Fitting an antibody to a mixed helical surface on a bacterial monooxygenase

A surface that mixes hydrophobic and charged side chains poses two problems at once. A binder must cover the hydrocarbon closely, yet any polar group it buries needs a partner to replace the water it loses. The site here, mostly helical with a strand alongside, belonged to an antibiotic biosynthesis monooxygenase from Flavobacteriaceae, and the binder was an antibody Fv.

Target sequence: MKIIIGKWHVKHECIDDFITLSKQATDISRKEAGNISFTFSEIKTDVNMFLFFEEWKGQQAIDFHVSQDYFKEFMLKSERMLLSKPAITIYDIESQTTL

Starting design: VH: QVQLQQSGPGLVKPSGTLSLTCAVSGASILWFAVYSWVRQSPGRGLEWIGGIYVYGSTYYSPSLKSRVTMSVDQPKNQFSLHLTSVTAADTAVYYCARDLGRYNYWGQGTLVTVSS VL: DIQLTQSPSSLSVSVGDRVTITCRASQAIGNYLAWYQQKPGKAPKLLLYAASNLASGVPSRFSGSGSGTDFTLTISSLQPEDFATYYCQHYYLGYFFGGGTKVEIK

In silico complex, binder last:
Amino acid sequence: MKIIIGKWHVKHECIDDFITLSKQATDISRKEAGNISFTFSEIKTDVNMFLFFEEWKGQQAIDFHVSQDYFKEFMLKSERMLLSKPAITIYDIESQTTL
Amino acid sequence: QVQLQQSGPGLVKPSGTLSLTCAVSGASILWFAVYSWVRQSPGRGLEWIGGIYVYGSTYYSPSLKSRVTMSVDQPKNQFSLHLTSVTAADTAVYYCARDLGRYNYWGQGTLVTVSS
Amino acid sequence: DIQLTQSPSSLSVSVGDRVTITCRASQAIGNYLAWYQQKPGKAPKLLLYAASNLASGVPSRFSGSGSGTDFTLTISSLQPEDFATYYCQHYYLGYFFGGGTKVEIK
């Protein structure tokens, strides 16, 4: 299992458009067979900051996700909405305990 | 403007290694694009060789998987193809490509002849 | 592997004709299908992706339809520059091409 955490810093004037675009990408991503979960959130402790928290079955699932046309369109459209490059990290999960 | 420029020898001896490089200009190598190689034998259709996800896996055509290696050199903004143990059947025009949805760019093509 | 079968393998047509080319996948591939145009001595050029979306700079006389296993490329009124070979290609976690359809002058 792999986890992706993405932190996105959005221009104030683009917030509503970014939320709309991100909700659409979230809905599509959740339908991918390789997706375990996909969450889009606003970070209230940081102004105009958003979080994607994603759980994927493995690297092949992530590669398939990245290959999707809707993902490429999201990256292309969102580029102009950002104050900085998104901080995207992929974690390899060795073990997991749910309380 | 994004351009893909191919380089590498056009003649390879049987049992040798075919090596080609694709230099990207006008844009950096993007982690969310797919960088691939495709070939076309004389009088035949297009054959996908493989594709690279920069921070992911490299995928190879099942028929070539045992003989093919592909790589990305991000500092040089290049990606490469190596095909080992070549025969006359590997004589083809080789293309590199970048797939980014509605934006799709191809190299100029390189005729590689396998001949003794 | 997912096989793509194009029909017909060739067409003889005149300028102004409506052209239809089909592509069938051996397994369902959703809409992960592209169409390419190739002229002699040139690299392939993307026409359509996601079955029906026009690539950048492609004229509106080109259209695509289908999902799952059966796909169609249509040229509504053939122009002189449209004589070429057309390939379908799936990109459902792999990249495989159909056998091609050569569109020739009648």

All structures and effects came from comparing predicted interfaces, and none was measured. HC and LC mark the antibody's heavy and light chains, and residues without either label belong to the target. Numbering runs sequentially along each chain.

In the starting model, HC W31 and HC F32 in CDR-H1 met the hydrophobic group of F71, M75 and I88. CDR-H2 gathered around D63, while CDR-H3 covered L76 and formed salt bridges with K72 and E73. The light chain reached F64, Q68 and D69.

With HC F32→I + HC G101→Y, predicted binding suffered badly. HC F32 had rested on M75, and HC G101 had grazed D69 and K72. The variant could not be placed reliably, so neither the lost ring nor the added bulk could be singled out.

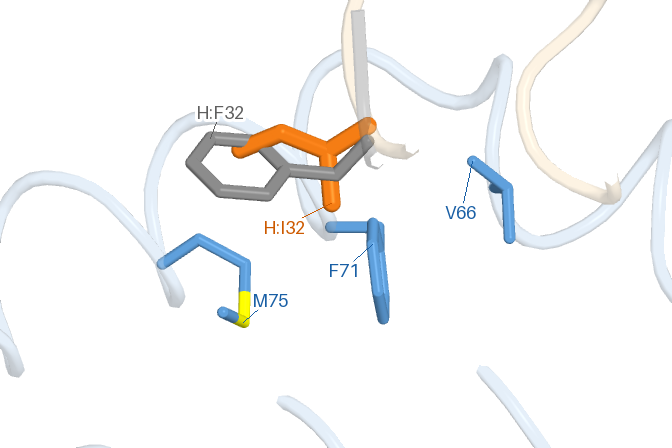
HC F32→I near V66, F71 and M75, with the variant laid onto the earlier pose and, as in all close-ups, the old side chain gray, the new one orange and target residues blue. These views use one predicted model apiece and draw its polar contacts as dashes; a bond that most other predictions lack is treated as absent in the text.

The binder with HC D99→W + LC Y91→F was predicted to roughly match the best design so far, still the starting one. HC W99 gave up the salt bridge to K72, and LC F91 stayed against D69 without the tyrosine's hydrogen bond. Neither polar link seemed essential, though a new contact between HC W31 and V66 may have compensated.

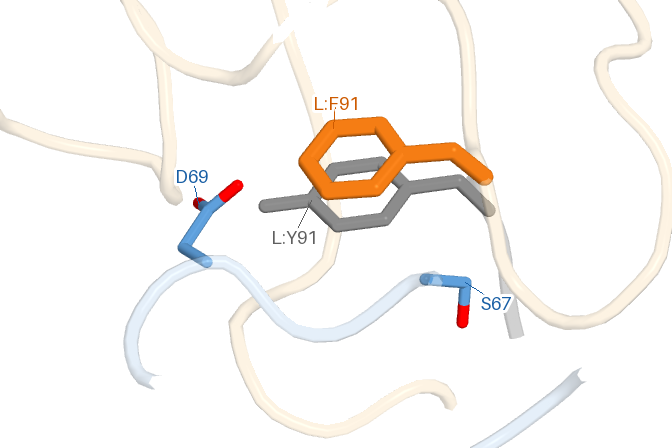
LC Y91→F beside S67 and D69.

Computationally, the variant carrying HC Y53→L + HC N104→D bound far less favorably than the best design so far. HC Y53 had lain across D63, V66 and S67, whereas HC N104 had no regular partner. Leucine may have covered that stretch poorly, but the model was too uncertain to separate this from the added charge.

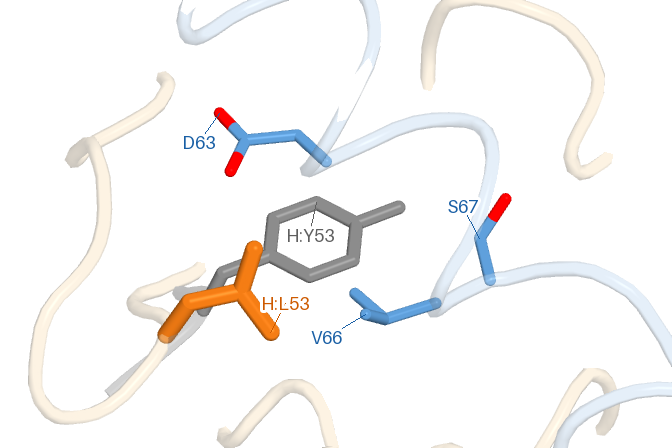
HC Y53→L beside D63, V66 and S67.

HC F32→N + HC Y53→F gave a likely poorer binder, again without a dependable pose. The first mutation put a polar amide where a ring had met M75, a plausible cost beside methionine. The second removed only a hydroxyl from the ring over D63, V66 and S67.

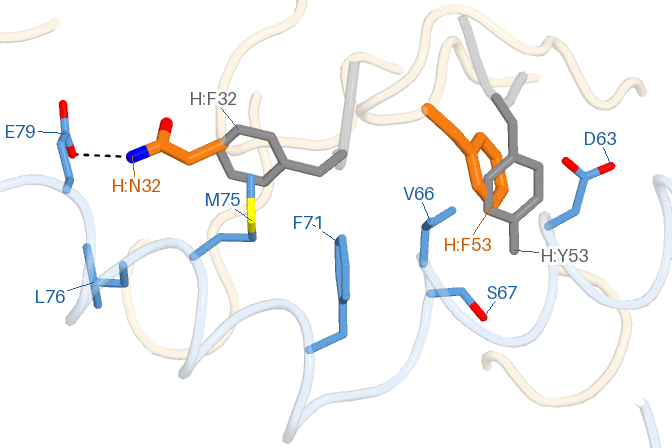
HC F32→N + HC Y53→F, with target residues including D63, V66, S67, F71 and M75.

For HC Y59→S + HC G101→D, modelled binding declined. HC Y59 had both touched and hydrogen-bonded to D63, which serine might be too short to reach, and an aspartate at HC 101 could have been repelled by D69. No trustworthy structure emerged to test either idea.

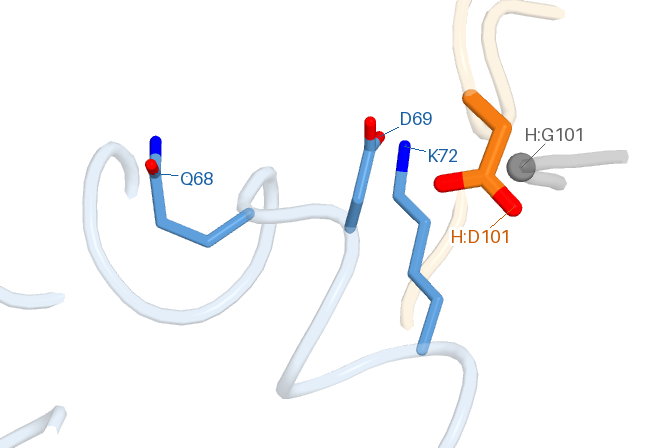
HC G101→D near Q68, D69 and K72.

The binder with LC Y92→V + LC L93→G was predicted to underperform the best design so far. Both original CDR-L3 residues had leaned on F64, and neither smaller replacement held a contact. HC Y53 also withdrew from D63 and S67, suggesting that covering F64 helped seat the neighboring loop.

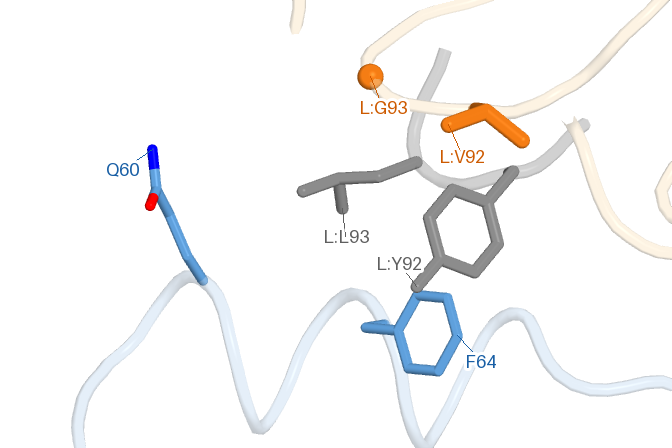
LC Y92→V + LC L93→G near Q60 and F64.

In the calculations, HC Y53→F + LC Y92→F bound more favorably, and this variant became the best design so far. HC F53 kept D63 and V66 but left S67, while LC F92 extended from F64 to S67 and Q68. HC Y55 gained a hydrogen bond to D63 as HC S57 lost its backbone bond there. Neither deleted hydroxyl had shown a hydrogen bond to the target, so their removal may have let the rings settle at less cost in lost hydration.

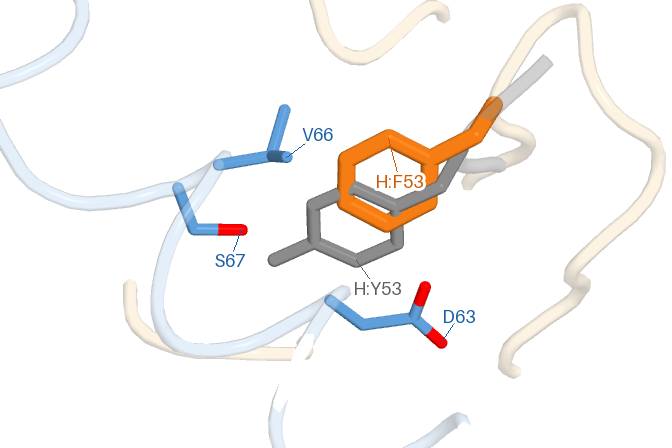
HC Y53→F beside D63, V66 and S67.

HC I29→L + HC Y59→H yielded a likely better binder, and both mutations were carried forward. HC 29 made no lasting target contact in either form, and histidine touched and hydrogen-bonded to D63 just as tyrosine had. The contacts therefore did not explain the gain.

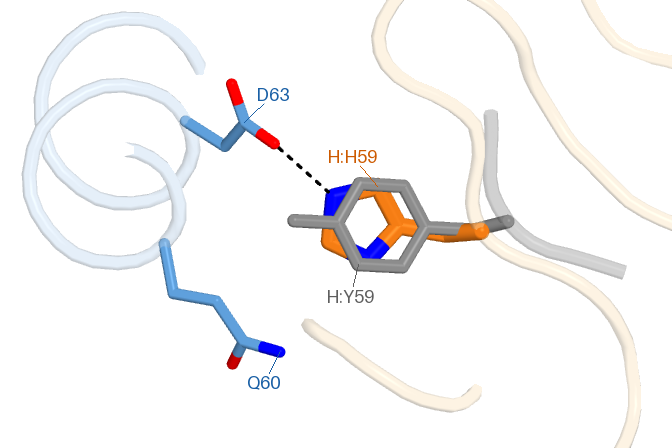
HC Y59→H near Q60 and D63.

With HC W31→F + HC G101→L, predicted binding improved, giving a new best design so far. The smaller ring at HC 31 released V66 but retained F71, M75 and I88. Where glycine had scarcely reached the target, leucine lay against D69, K72, E73 and L76, and LC Y32 gained a hydrogen bond to the D69 backbone. Charged side chains have hydrocarbon stems, and covering these along with L76 may have outweighed the loss of the salt bridge between HC D99 and K72.

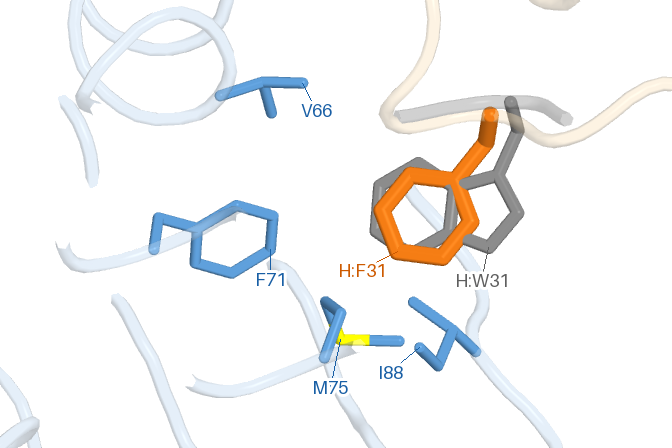
HC W31→F among V66, F71, M75 and I88.

The binder with HC F31→L + HC L101→P was expected to fall far short of the best design so far. HC L31 lost F71 and M75 and only skimmed P86 and I88, while HC P101 merely brushed K72 and L76. Neighboring CDR-H3 contacts with E73 and L76 also disappeared. Both replacements were nonpolar, so shape and reach, and perhaps proline's constrained backbone, probably mattered.

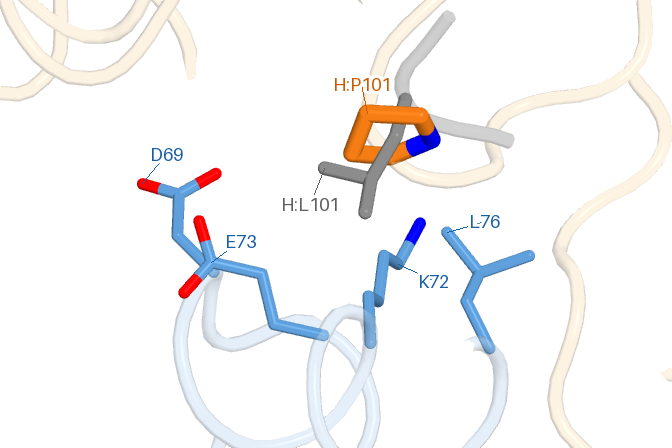
HC L101→P beside D69, K72, E73 and L76.

Computationally, HC Y55→F + HC R102→Y bound less favorably. HC F55 kept Q59 and picked up V66 and I90, but could no longer hydrogen-bond to D63. HC Y102 traded the E73 salt bridge for a glancing touch on L76, and LC Y32 lost its bonds to Q68 and D69. The added hydrophobic contact apparently did not repay these polar losses.

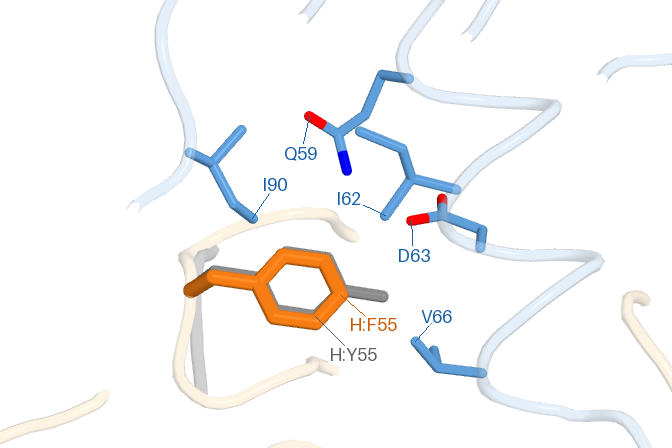
HC Y55→F near Q59, I62, D63, V66 and I90.

HC F32→Y + LC L93→K made a likely poorer binder. HC F32 by now touched F71, M75 and L76, and tyrosine kept only the first two. Lysine abandoned the leucine's contacts with D63, F64 and S67, and LC F92 also slipped off F64. Both mutations brought polar groups to largely hydrophobic spots, a probable cost that the restored salt bridge from HC D99 to K72 did not offset.

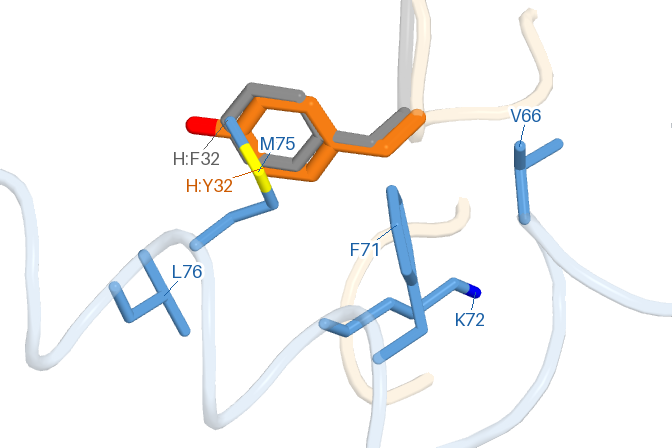
HC F32→Y near V66, F71, K72, M75 and L76.

For HC F53→S + LC Y32→K, modelled binding fell sharply. Serine lost the ring's hold on D63 and V66, and lysine in CDR-L1 reproduced none of the tyrosine's contacts with Q68 and D69. HC H59 and HC R102 lost their polar links too. A positive charge offered near an aspartate was seemingly no substitute for well-placed rings.

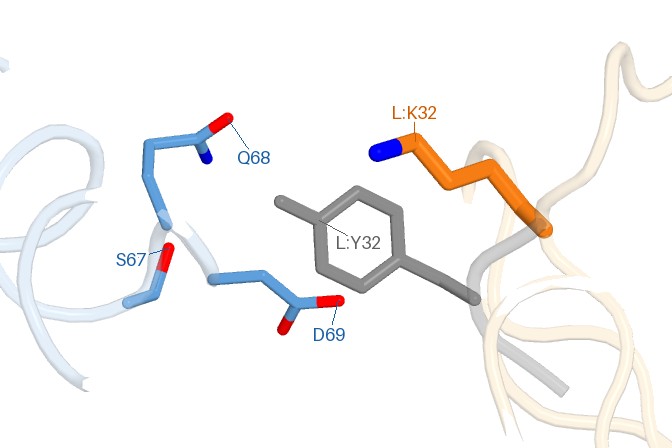
LC Y32→K beside S67, Q68 and D69.

The binder with HC F53→Y + HC H59→Y, which restored two starting residues, was predicted to trail the best design so far. HC Y53 touched V66 but no longer D63, and HC Y59 touched D63 without the histidine's hydrogen bond. In this setting, the two tyrosines appeared to fit less well around that aspartate.

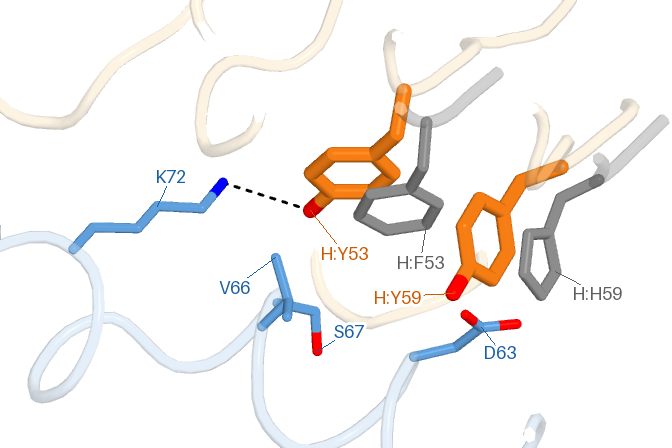
HC F53→Y + HC H59→Y, with D63, V66, S67 and K72.

In the calculations, HC R102→E + HC Y103→L bound comparably to the best design so far, which was retained. The charge reversal removed the E73 salt bridge, while leucine took over the tyrosine's contact with L76, although HC L101 lost its own. The salt bridge thus looked dispensable, perhaps because water competed well for both charges.

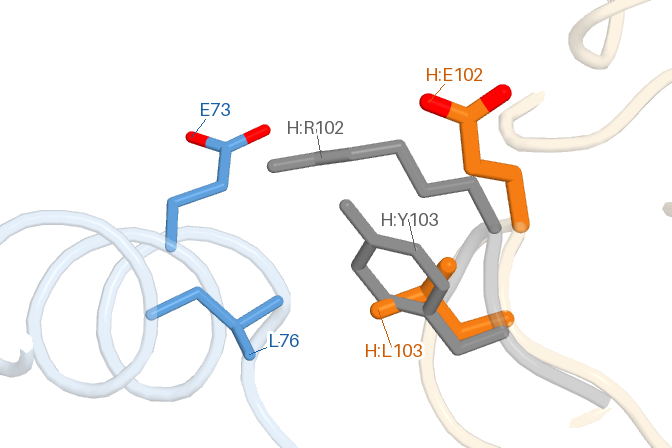
HC R102→E + HC Y103→L near E73 and L76.

HC R102→K + LC Y95→H produced a likely poorer binder. Lysine failed to keep the E73 salt bridge, and histidine lost a faint contact with K72. Since glutamate had been tolerated at HC 102, the bridge alone was an unlikely explanation. More telling, perhaps, HC Y103 left L76 and LC Y32 left D69.

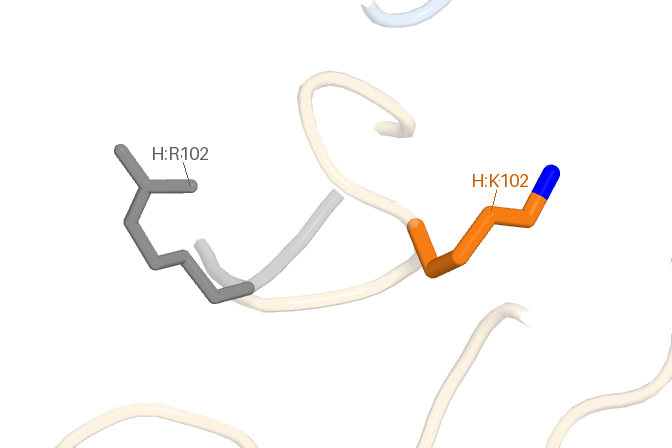
HC R102→K, with the old binder laid onto the new pose and no target residue close enough to be drawn.

With HC F53→Y + LC F92→Y, predicted binding suffered severely. HC Y53 again kept only V66, and LC Y92 left S67 and Q68 and hardly met F64. LC L93 lost D63 and S67 as well. This reversal of the earlier paired mutations supported a preference for hydroxyl-free rings, without showing which position mattered more.

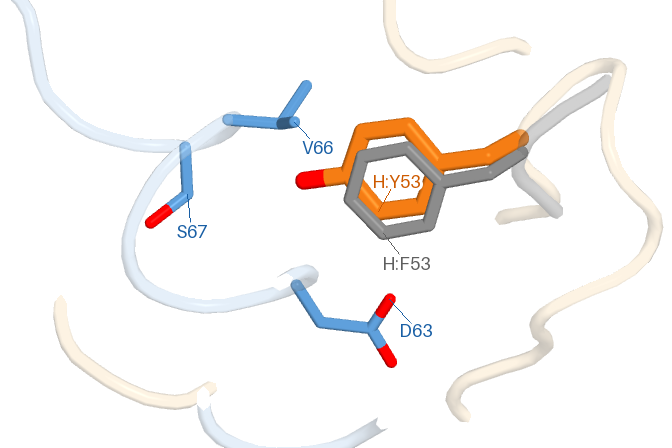
HC F53→Y beside D63, V66 and S67.

The binder with HC F32→R + HC Y55→I was predicted to do far worse than the best design so far. Arginine put a charge where a ring had met F71, M75 and L76, and isoleucine could not supply the tyrosine's hydrogen bond to D63. Either could have hurt, but the variant's placement was too doubtful to tell.

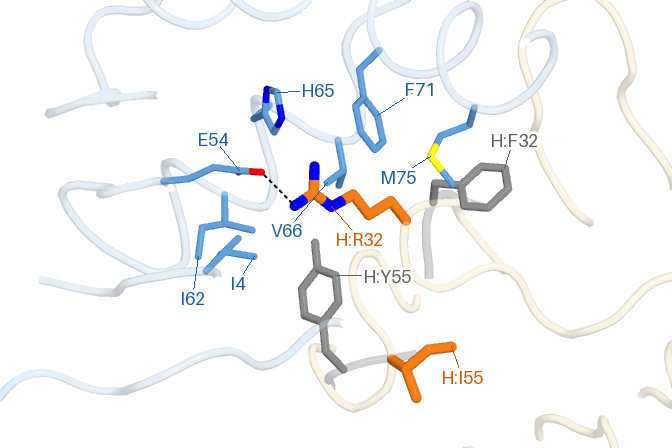
HC F32→R + HC Y55→I, with target residues including I62, H65, V66, F71 and M75.

The best design overall carried HC I29→L + HC W31→F + HC Y53→F + HC Y59→H + HC G101→L + LC Y92→F. Its interface was modelled with confidence, and its predicted binding was far better than that of the starting design.

Final design: VH: QVQLQQSGPGLVKPSGTLSLTCAVSGASLLFFAVYSWVRQSPGRGLEWIGGIFVYGSTHYSPSLKSRVTMSVDQPKNQFSLHLTSVTAADTAVYYCARDLLRYNYWGQGTLVTVSS VL: DIQLTQSPSSLSVSVGDRVTITCRASQAIGNYLAWYQQKPGKAPKLLLYAASNLASGVPSRFSGSGSGTDFTLTISSLQPEDFATYYCQHYFLGYFFGGGTKVEIK

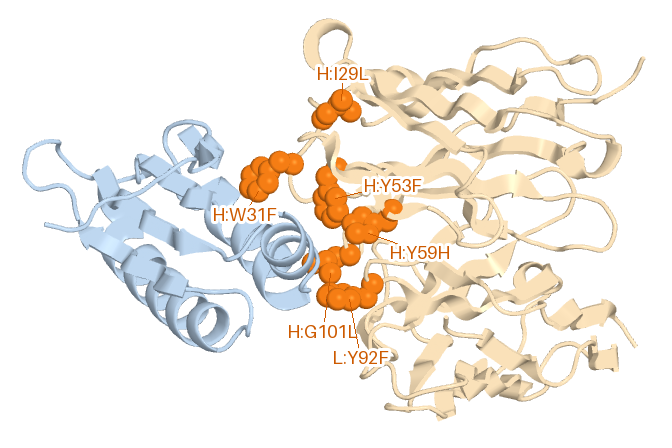
The whole final complex, with the target pale blue, the binder pale orange and side chains that differ from the start as orange spheres.

Because mutations came in pairs, preferences at single positions remained inferences. The predictions favored close nonpolar cover: phenylalanines at HC 31 and HC 32 over F71, M75 and their neighbors, another at HC 53 over V66, and leucine at HC 101 reaching from D69 to L76. Around F64 they favored phenylalanine at LC 92 and leucine at LC 93. Either tyrosine or leucine served at HC 103 against L76.

The favored polar contacts were hydrogen bonds from uncharged side chains, with HC Y55, HC S57 and HC H59 surrounding D63, and LC Y32 engaging Q68 and the D69 backbone. Salt bridges to K72 and E73 appeared optional. The predictions argued against replacing F32 in the heavy chain, shrinking the side chains over V66 and F64, introducing charges at hydrophobic contacts, and adding hydroxyls to rings where the target offered them no partner.